Side-chain swaps in a nanobody against an anti-sigma factor antagonist

The starting design was a 116-residue nanobody that sat with all three CDR loops and part of its framework against a largely helical face of its target, an anti-sigma factor antagonist from Streptosporangiaceae. Every structure and binding outcome here was computed, not measured.

Target: MVPPDDTAFEVVLGEPGECTVVHIHGAFDWVTSPPLKANVERLWDSLRGGCLVLDLGPMSFCDSTGVGTLIELLNGCRERGVRLVLAAPPAYLRGMLTTTGLIELFEVTETVEQALQGSAGGEAGAGHPSPSR

Starting nanobody: EVQLQASGGGLVQAGGSLRLSCAASRSISSFIIMGWYRQAPGKQRELVASILSSGWTYYPDSVKGRFAISRDNAENTVYLQMNSLKPEDTAVYYCNTWLGRNLEFWGQGTQVTVSS

In silico complex, binder last:
């Protein structure tokens, strides 16, 4: 049993063309975001044509480094035709994303289940961040 | 505590340019997210530009192509270059940084007035 701490995350791989879910537990900050980014980067081939759901519900804390990592992952997903969804962001983070305008770059859902339902019909993101590239 | 000071505002004719400065009391190398915002009388404060320490920038459509945000780490300063100014750009301009949950800091504003 791995004791929970504020640096933990877990990856639940989907079948090809389905979503992979990353559950972020505890802190998502300057210490914990680089390992998460590296882990996702090793998954690019298995993610192609599917989606990446970042479950922010179990996250207790996020700093500006964590947000920077979200932007880098968004760019990586767009380059590879992978749909990125932020699920269940805590209110303070959703507020900051709204205030800075960054929210308009992300598809955001209230729950992981909503993110997974959105992918079942293809590229149905409400914000229409269609990969035109 | 972080202190931010915006300056460089003034009166300018439509079509003109201004450069705003936001000086920080501490090194900005630790400020991953900085931004410029504006508030016109009777309006809500709105984003003008965001910049990440990585060099990433974001602009709402109302200013995209006319405004450019940049940072100078050596001077602990973030700039907003405003070109092709319009009367609707008239507002008090503020800079800010968000460091994390409950750690958001705002500067005092600087007035920009664009006459037609």
């Amino acid at each position: 049993m791995v004791p929970p701490d504020d640096t933990a995350f877990e990856v639940v791989l989907g079948e090809p063309g389905e979503c992979t879910v990353v559950h972020i537990h505890g802190a998502f900050d300057w210490v914990t975001s680089p390992p998460l980014k590296a882990n996702v980067e090793r998954l690019w081939d298995s993610l192609r044509g599917g989606c990446l759901v970042l479950d922010l519900g179990p996250m207790s804390f996020c700093d500006s480094t964590g947000v920077g990592t979200l932007i880098e992952l968004l760019n990586g997903c767009r380059e590879r035709g992978v749909r990125l969804v932020l699920a269940a962001p805590p209110a303070y983070l959703r507020g900051m994303l709204t205030t800075t305008g960054l929210i308009e770059l992300f598809e955001v859902t209230e729950t992981v289940e909503q993110a997974l339902q959105g992918s079942a019909g293809g590229e149905a993101g409400a914000g229409h961040p269609s990969p035109s590239r | 505590e972080v202190q931010l000071q915006a300056s460089g505002g003034g009166l300018v004719q439509a079509g003109g340019s201004l450069r705003l400065s936001c000086a920080a009391s501490r090194s900005i190398s630790s400020f991953i997210i900085m931004g410029w915002y504006r508030q016109a009388p009777g309006k809500q404060r709105e984003l003008v530009a965001s910049i990440l320490s990585s060099g990433w920038t974001y602009y709402p459509d109302s200013v995209k192509g006319r405004f450019a945000i940049s940072r100078d780490n050596a001077e602990n300063t973030v700039y907003l270059q405003m070109n092709s100014l319009k009367p609707e750009d008239t507002a008090v301009y503020y800079c800010n940084t968000w460091l994390g949950r409950n750690l958001e800091f705002w500067g005092q504003g600087t007035q920009v007035t664009v006459s037609s």

Residues were numbered sequentially along each chain, not by an antibody scheme. The binder's Ile33 in CDR1 and Trp98 in CDR3 lay against target Ser64, Val67 and Met96, while its Arg101 reached target Phe61 and Tyr92. In CDR2, Ser50 hydrogen-bonded to the backbone of target Thr100, and Leu52 and Trp56 rested on target Ile71.

The first step was I33V/R101P, and this variant was predicted to bind far more tightly than the start. The smaller Val33 traded isoleucine's partners for target Thr100 and Leu102. Pro101 gave up arginine's hydrogen bond to the backbone of target Ser60 but stayed against Phe61 and Tyr92. Proline packs well on aromatic rings and may have steadied CDR3, though neither swap was tested alone. This design became the incumbent, the base for subsequent swaps.

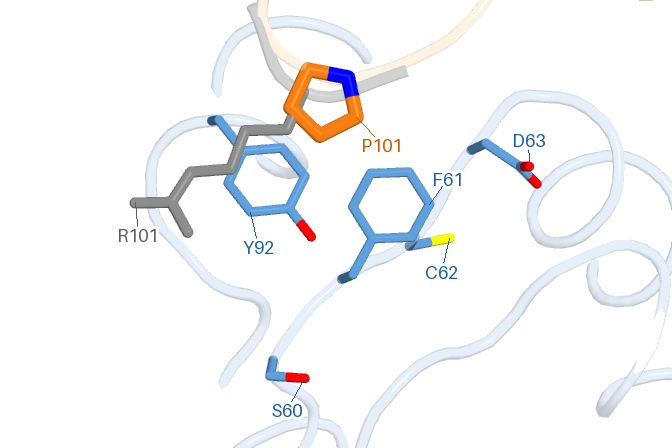
R101P near target Ser60, Phe61 and Tyr92, with the old side chain gray, the new one orange and target residues blue. Here and below, any dashes link polar atoms that lie close in one sampled model; the text counts only contacts that most of the models share.

Next came S50T/Y58V, which was expected to bind more tightly than the incumbent. Thr50 kept serine's hydrogen bond and, with an extra methyl group, also packed against target Thr100 and Leu102. Further along CDR2, Val58 stayed on target Gly101 but lost tyrosine's contact with Glu104. Compact, branched side chains seemed to suit this patch, and both were carried forward.

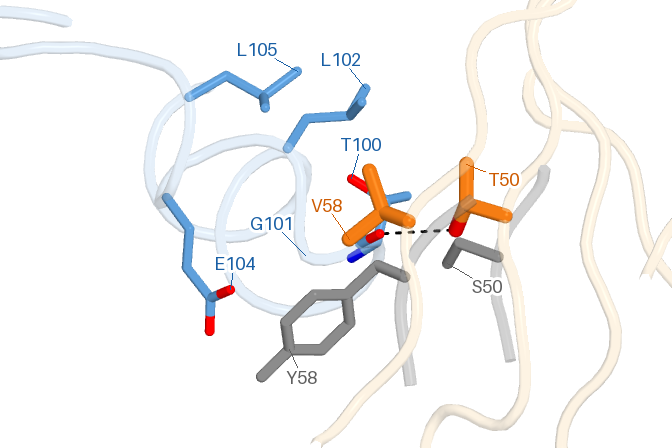
S50T and Y58V beside target Thr100, Gly101, Leu102 and Glu104.

The computed binding outcome for L52E/L99K was a large loss. Leu52 had nestled against target Ile71 and Leu102, and Leu99 in CDR3 had shared a backbone hydrogen bond with target Ser64. The variant could not be placed reliably, so its contacts were unknown. Burying a charged glutamate among nonpolar residues was one plausible cost.

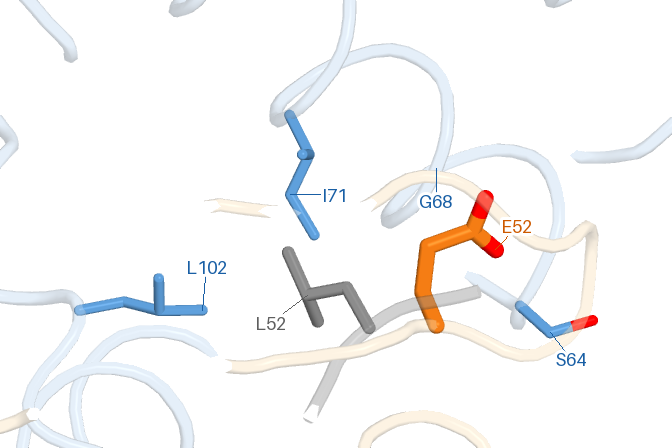
L52E among target Ser64, Gly68, Ile71 and Leu102.

Applied to the incumbent, W56F/P101L strongly disfavored predicted binding. Trp56 had spanned target Ile71, Leu74, Asn75 and Leu105, whereas the smaller phenylalanine reached only Leu105. Leu101 left target Phe61 and spread onto Cys62, Asp63, Val67 and Met96, while binder Trp98 lost target Asp63 and Ser64. Leucine may have crowded that tryptophan.

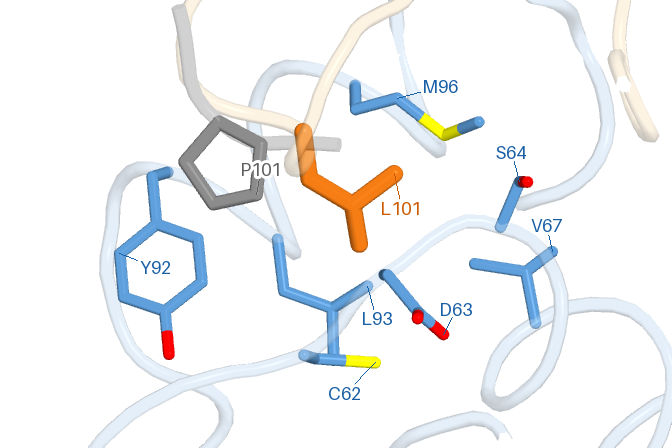
P101L with target Cys62, Asp63, Val67, Tyr92 and Met96.

The S54N variant was modelled as binding more tightly than the incumbent. Ser54 in CDR2 had no lasting contact, and Asn54 only grazed target Ile71, while binder Ile32 slipped off target Thr65. These contacts did not explain the gain. Asn54 joined the incumbent.

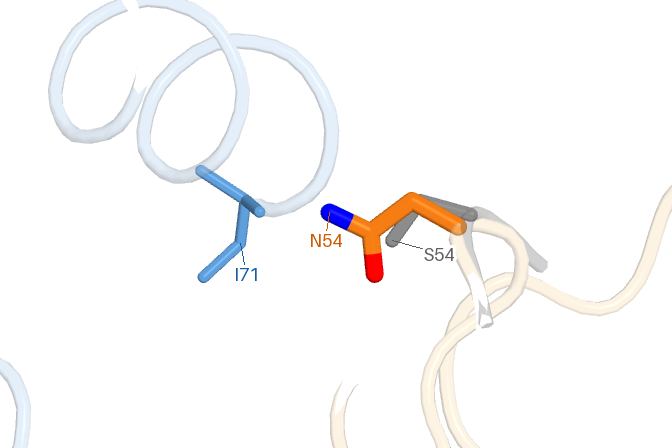
S54N beside target Ile71.

The following step, T50S/V58Y, was expected to bind far less tightly than the incumbent. Restoring serine kept the hydrogen bond but removed the packing on target Thr100 and Leu102, and Tyr58 exchanged target Leu105 for Glu104. The reversal supported the threonine and valine pair without showing which mattered more.

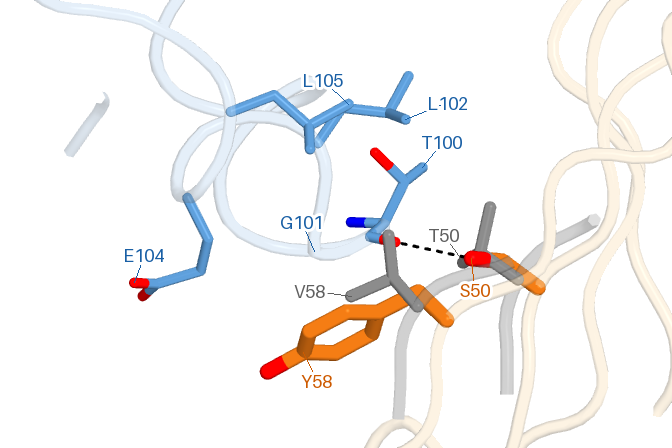
T50S and V58Y near target Thr100, Leu102, Glu104 and Leu105.

For V58T/Y59T, the predicted outcome against the incumbent was a large loss. Thr58 retained target Gly101 and Leu105 and added a hydrogen bond to the backbone of Thr100, while binder position 59 had no steady contact before or after. Binder Thr50, however, lost target Leu102. A hydroxyl may have suited the nonpolar patch poorly, or Thr59 may have disturbed CDR2.

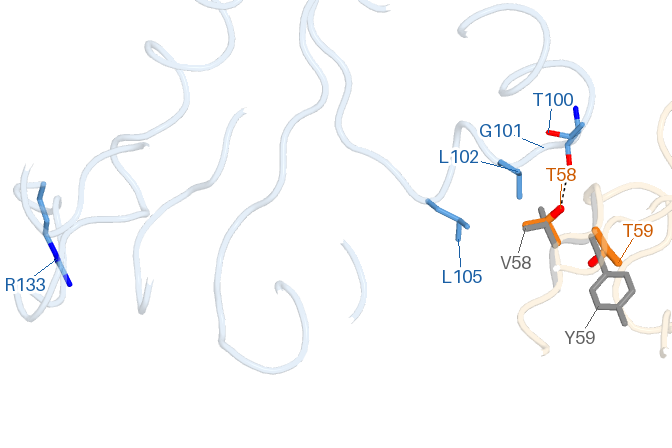
V58T and Y59T with target Thr100, Gly101 and Leu105.

Introducing W56F/P101I heavily disfavored computed binding. Phe56 again held only target Leu105, and Ile101 kept target Tyr92 but exchanged Phe61 for Cys62. The narrower ring was a likely cost, though its effect could not be separated from that of removing proline.

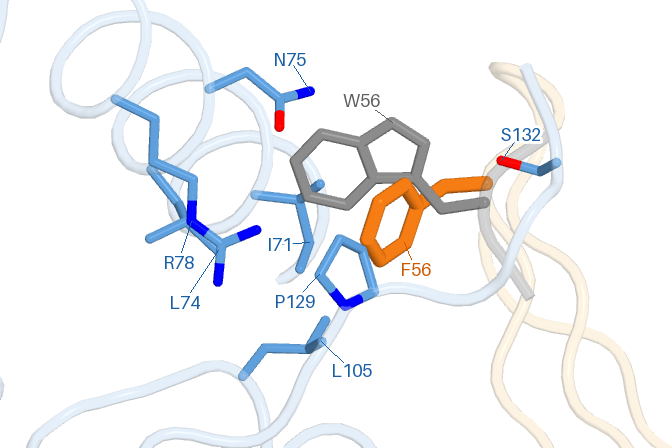
W56F facing target Ile71, Leu74, Asn75 and Leu105.

With T50W/P101G, the nanobody was predicted to bind far less tightly than the incumbent. No trustworthy arrangement of the complex emerged. Tryptophan was probably too bulky for threonine's place against target Thr100 and Leu102, and flexible glycine offered no side chain to target Phe61 and Tyr92.

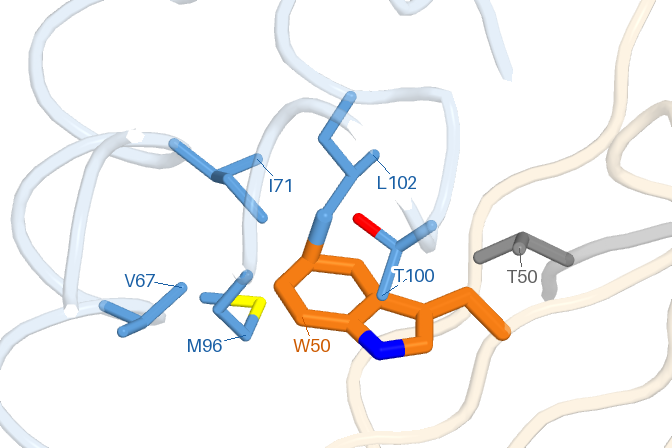
T50W among target Val67, Met96, Thr100 and Leu102.

The Y59N variant was expected to bind about as well as the incumbent. Neither side chain made a steady contact from this CDR2 position, which probably explained the tolerance, although binder Ile32 picked up target Gly68. The swap was not kept. It also hinted that Thr58 had been the costlier half of V58T/Y59T.

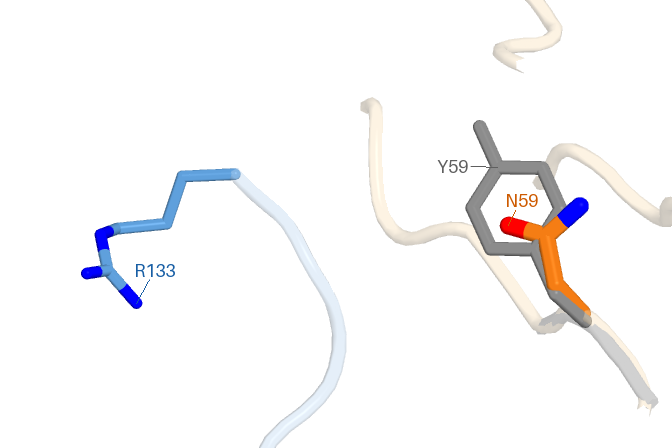
Y59N with target Arg133.

The modelled outcome for W56V/T57W was a large loss of binding. Val56 touched only target Glu72. Thr57 had brushed target Ser132, whereas Trp57 hydrogen-bonded through its backbone to target Asn75. The nanobody shifted, and its Leu47 and Thr50 lost their respective packing and hydrogen bond with target Thr100. A tryptophan next door apparently could not stand in for Trp56.

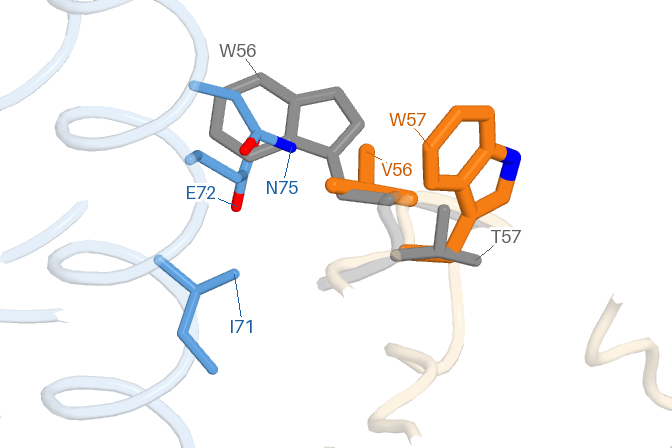
W56V and T57W near target Ile71, Glu72 and Asn75, with the old binder laid onto the new pose.

Applied to the incumbent, I32P/V33T disfavored predicted binding. Pro32 kept target Ser64 and added Val67, and Thr33 retained target Leu102. Among other changes, binder Trp56 lost target Ile71 and Leu105. Proline may have reshaped CDR1, or threonine may have been too polar beside leucine.

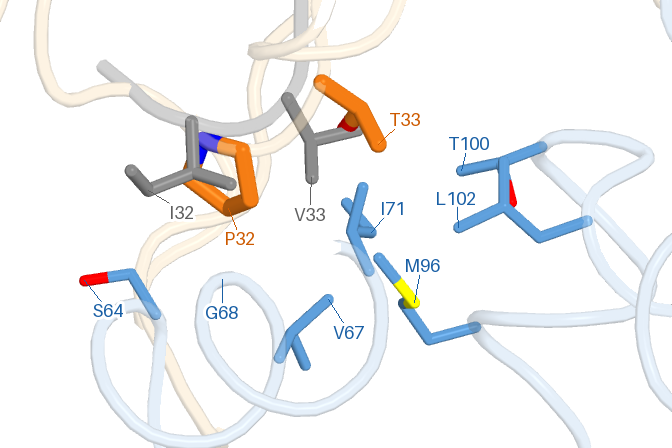
I32P and V33T with target Ser64, Val67 and Leu102.

The N54Y/V58T variant was computed to bind far less tightly than the incumbent. Unlike asparagine, Tyr54 packed against target Gly68, Ile71 and Glu72, and it hydrogen-bonded to Glu72. Thr58 kept target Gly101 but lost Leu105. Suspicion again fell on Thr58, though tyrosine could have carried its own cost despite its new contacts.

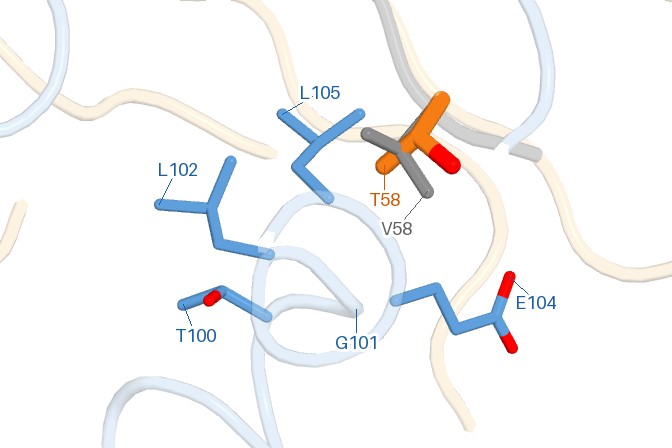
V58T near target Gly101 and Leu105.

T57Q/P101V was expected to bind much more weakly than the incumbent. Gln57 lost threonine's faint contact with target Ser132. Val101 kept target Tyr92 but left Phe61 for Cys62, Leu93 and Met96, and binder Thr50 no longer packed against target Thr100 and Leu102. Losing proline's fit seemed the likelier cause.

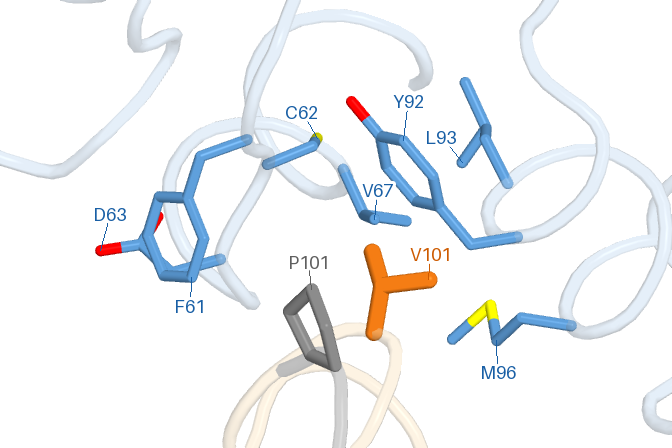
P101V among target Phe61, Cys62, Tyr92, Leu93 and Met96.

The predicted binding outcome for G55D was a wash. Gly55 in CDR2 had only skimmed target Ser132, and Asp55 found no stable partner, so its charge probably faced solvent. The incumbent stayed as it was.

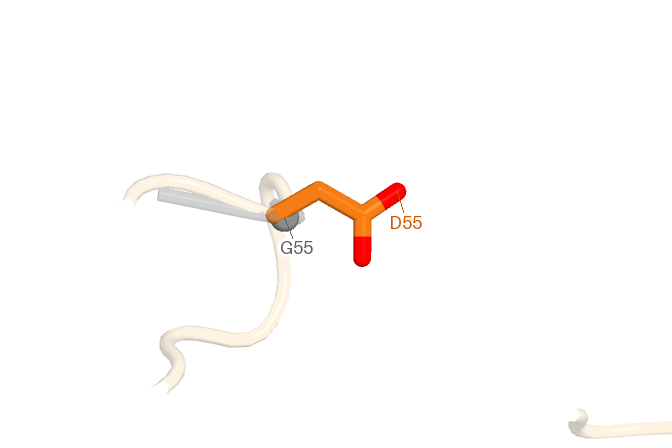
G55D, with no target residue close enough to draw.

The best design overall carried I33V/S50T/S54N/Y58V/R101P. It had a confidently modelled interface and was predicted to bind far more tightly than the start.

Final nanobody: EVQLQASGGGLVQAGGSLRLSCAASRSISSFIVMGWYRQAPGKQRELVATILSNGWTVYPDSVKGRFAISRDNAENTVYLQMNSLKPEDTAVYYCNTWLGPNLEFWGQGTQVTVSS

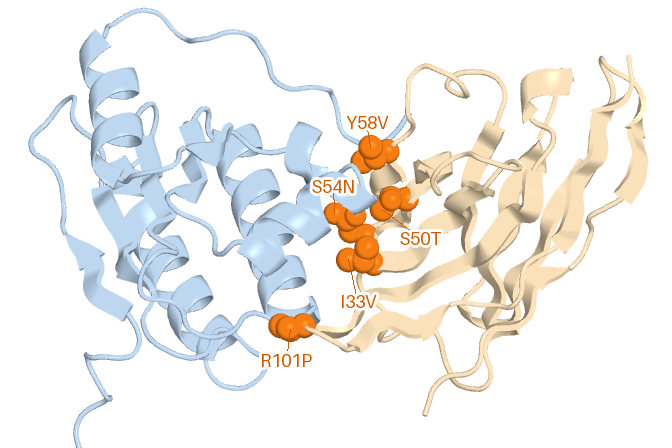
The final complex, with the target pale blue, the binder pale orange and side chains that differ from the start as orange spheres.

The predictions favored close, largely nonpolar packing from CDR2: a small, hydrogen-bonding Thr50 at target Thr100, a hydrophobic Leu52 against target Ile71 and Leu102, a broad Trp56 across target Ile71, Leu74, Asn75 and Leu105, and a compact Val58 at target Gly101 and Leu105. In the other loops they favored aliphatic Ile32 and Val33 on target Ser64 and Leu102, respectively, and a rigid Pro101 against target Phe61 and Tyr92. The binder's Trp98, its Leu99 backbone and its framework Tyr37 and Leu47 completed the interface, though none was probed alone.

Mostly on the evidence of paired swaps, the predictions argued against bulk at binder position 50, charge at 52, a smaller side chain at 56, threonine at 58 and replacing Pro101. Polar swaps fared best at the binder's peripheral positions 54, 55 and 59, and extra contacts alone were no assurance of tighter predicted binding.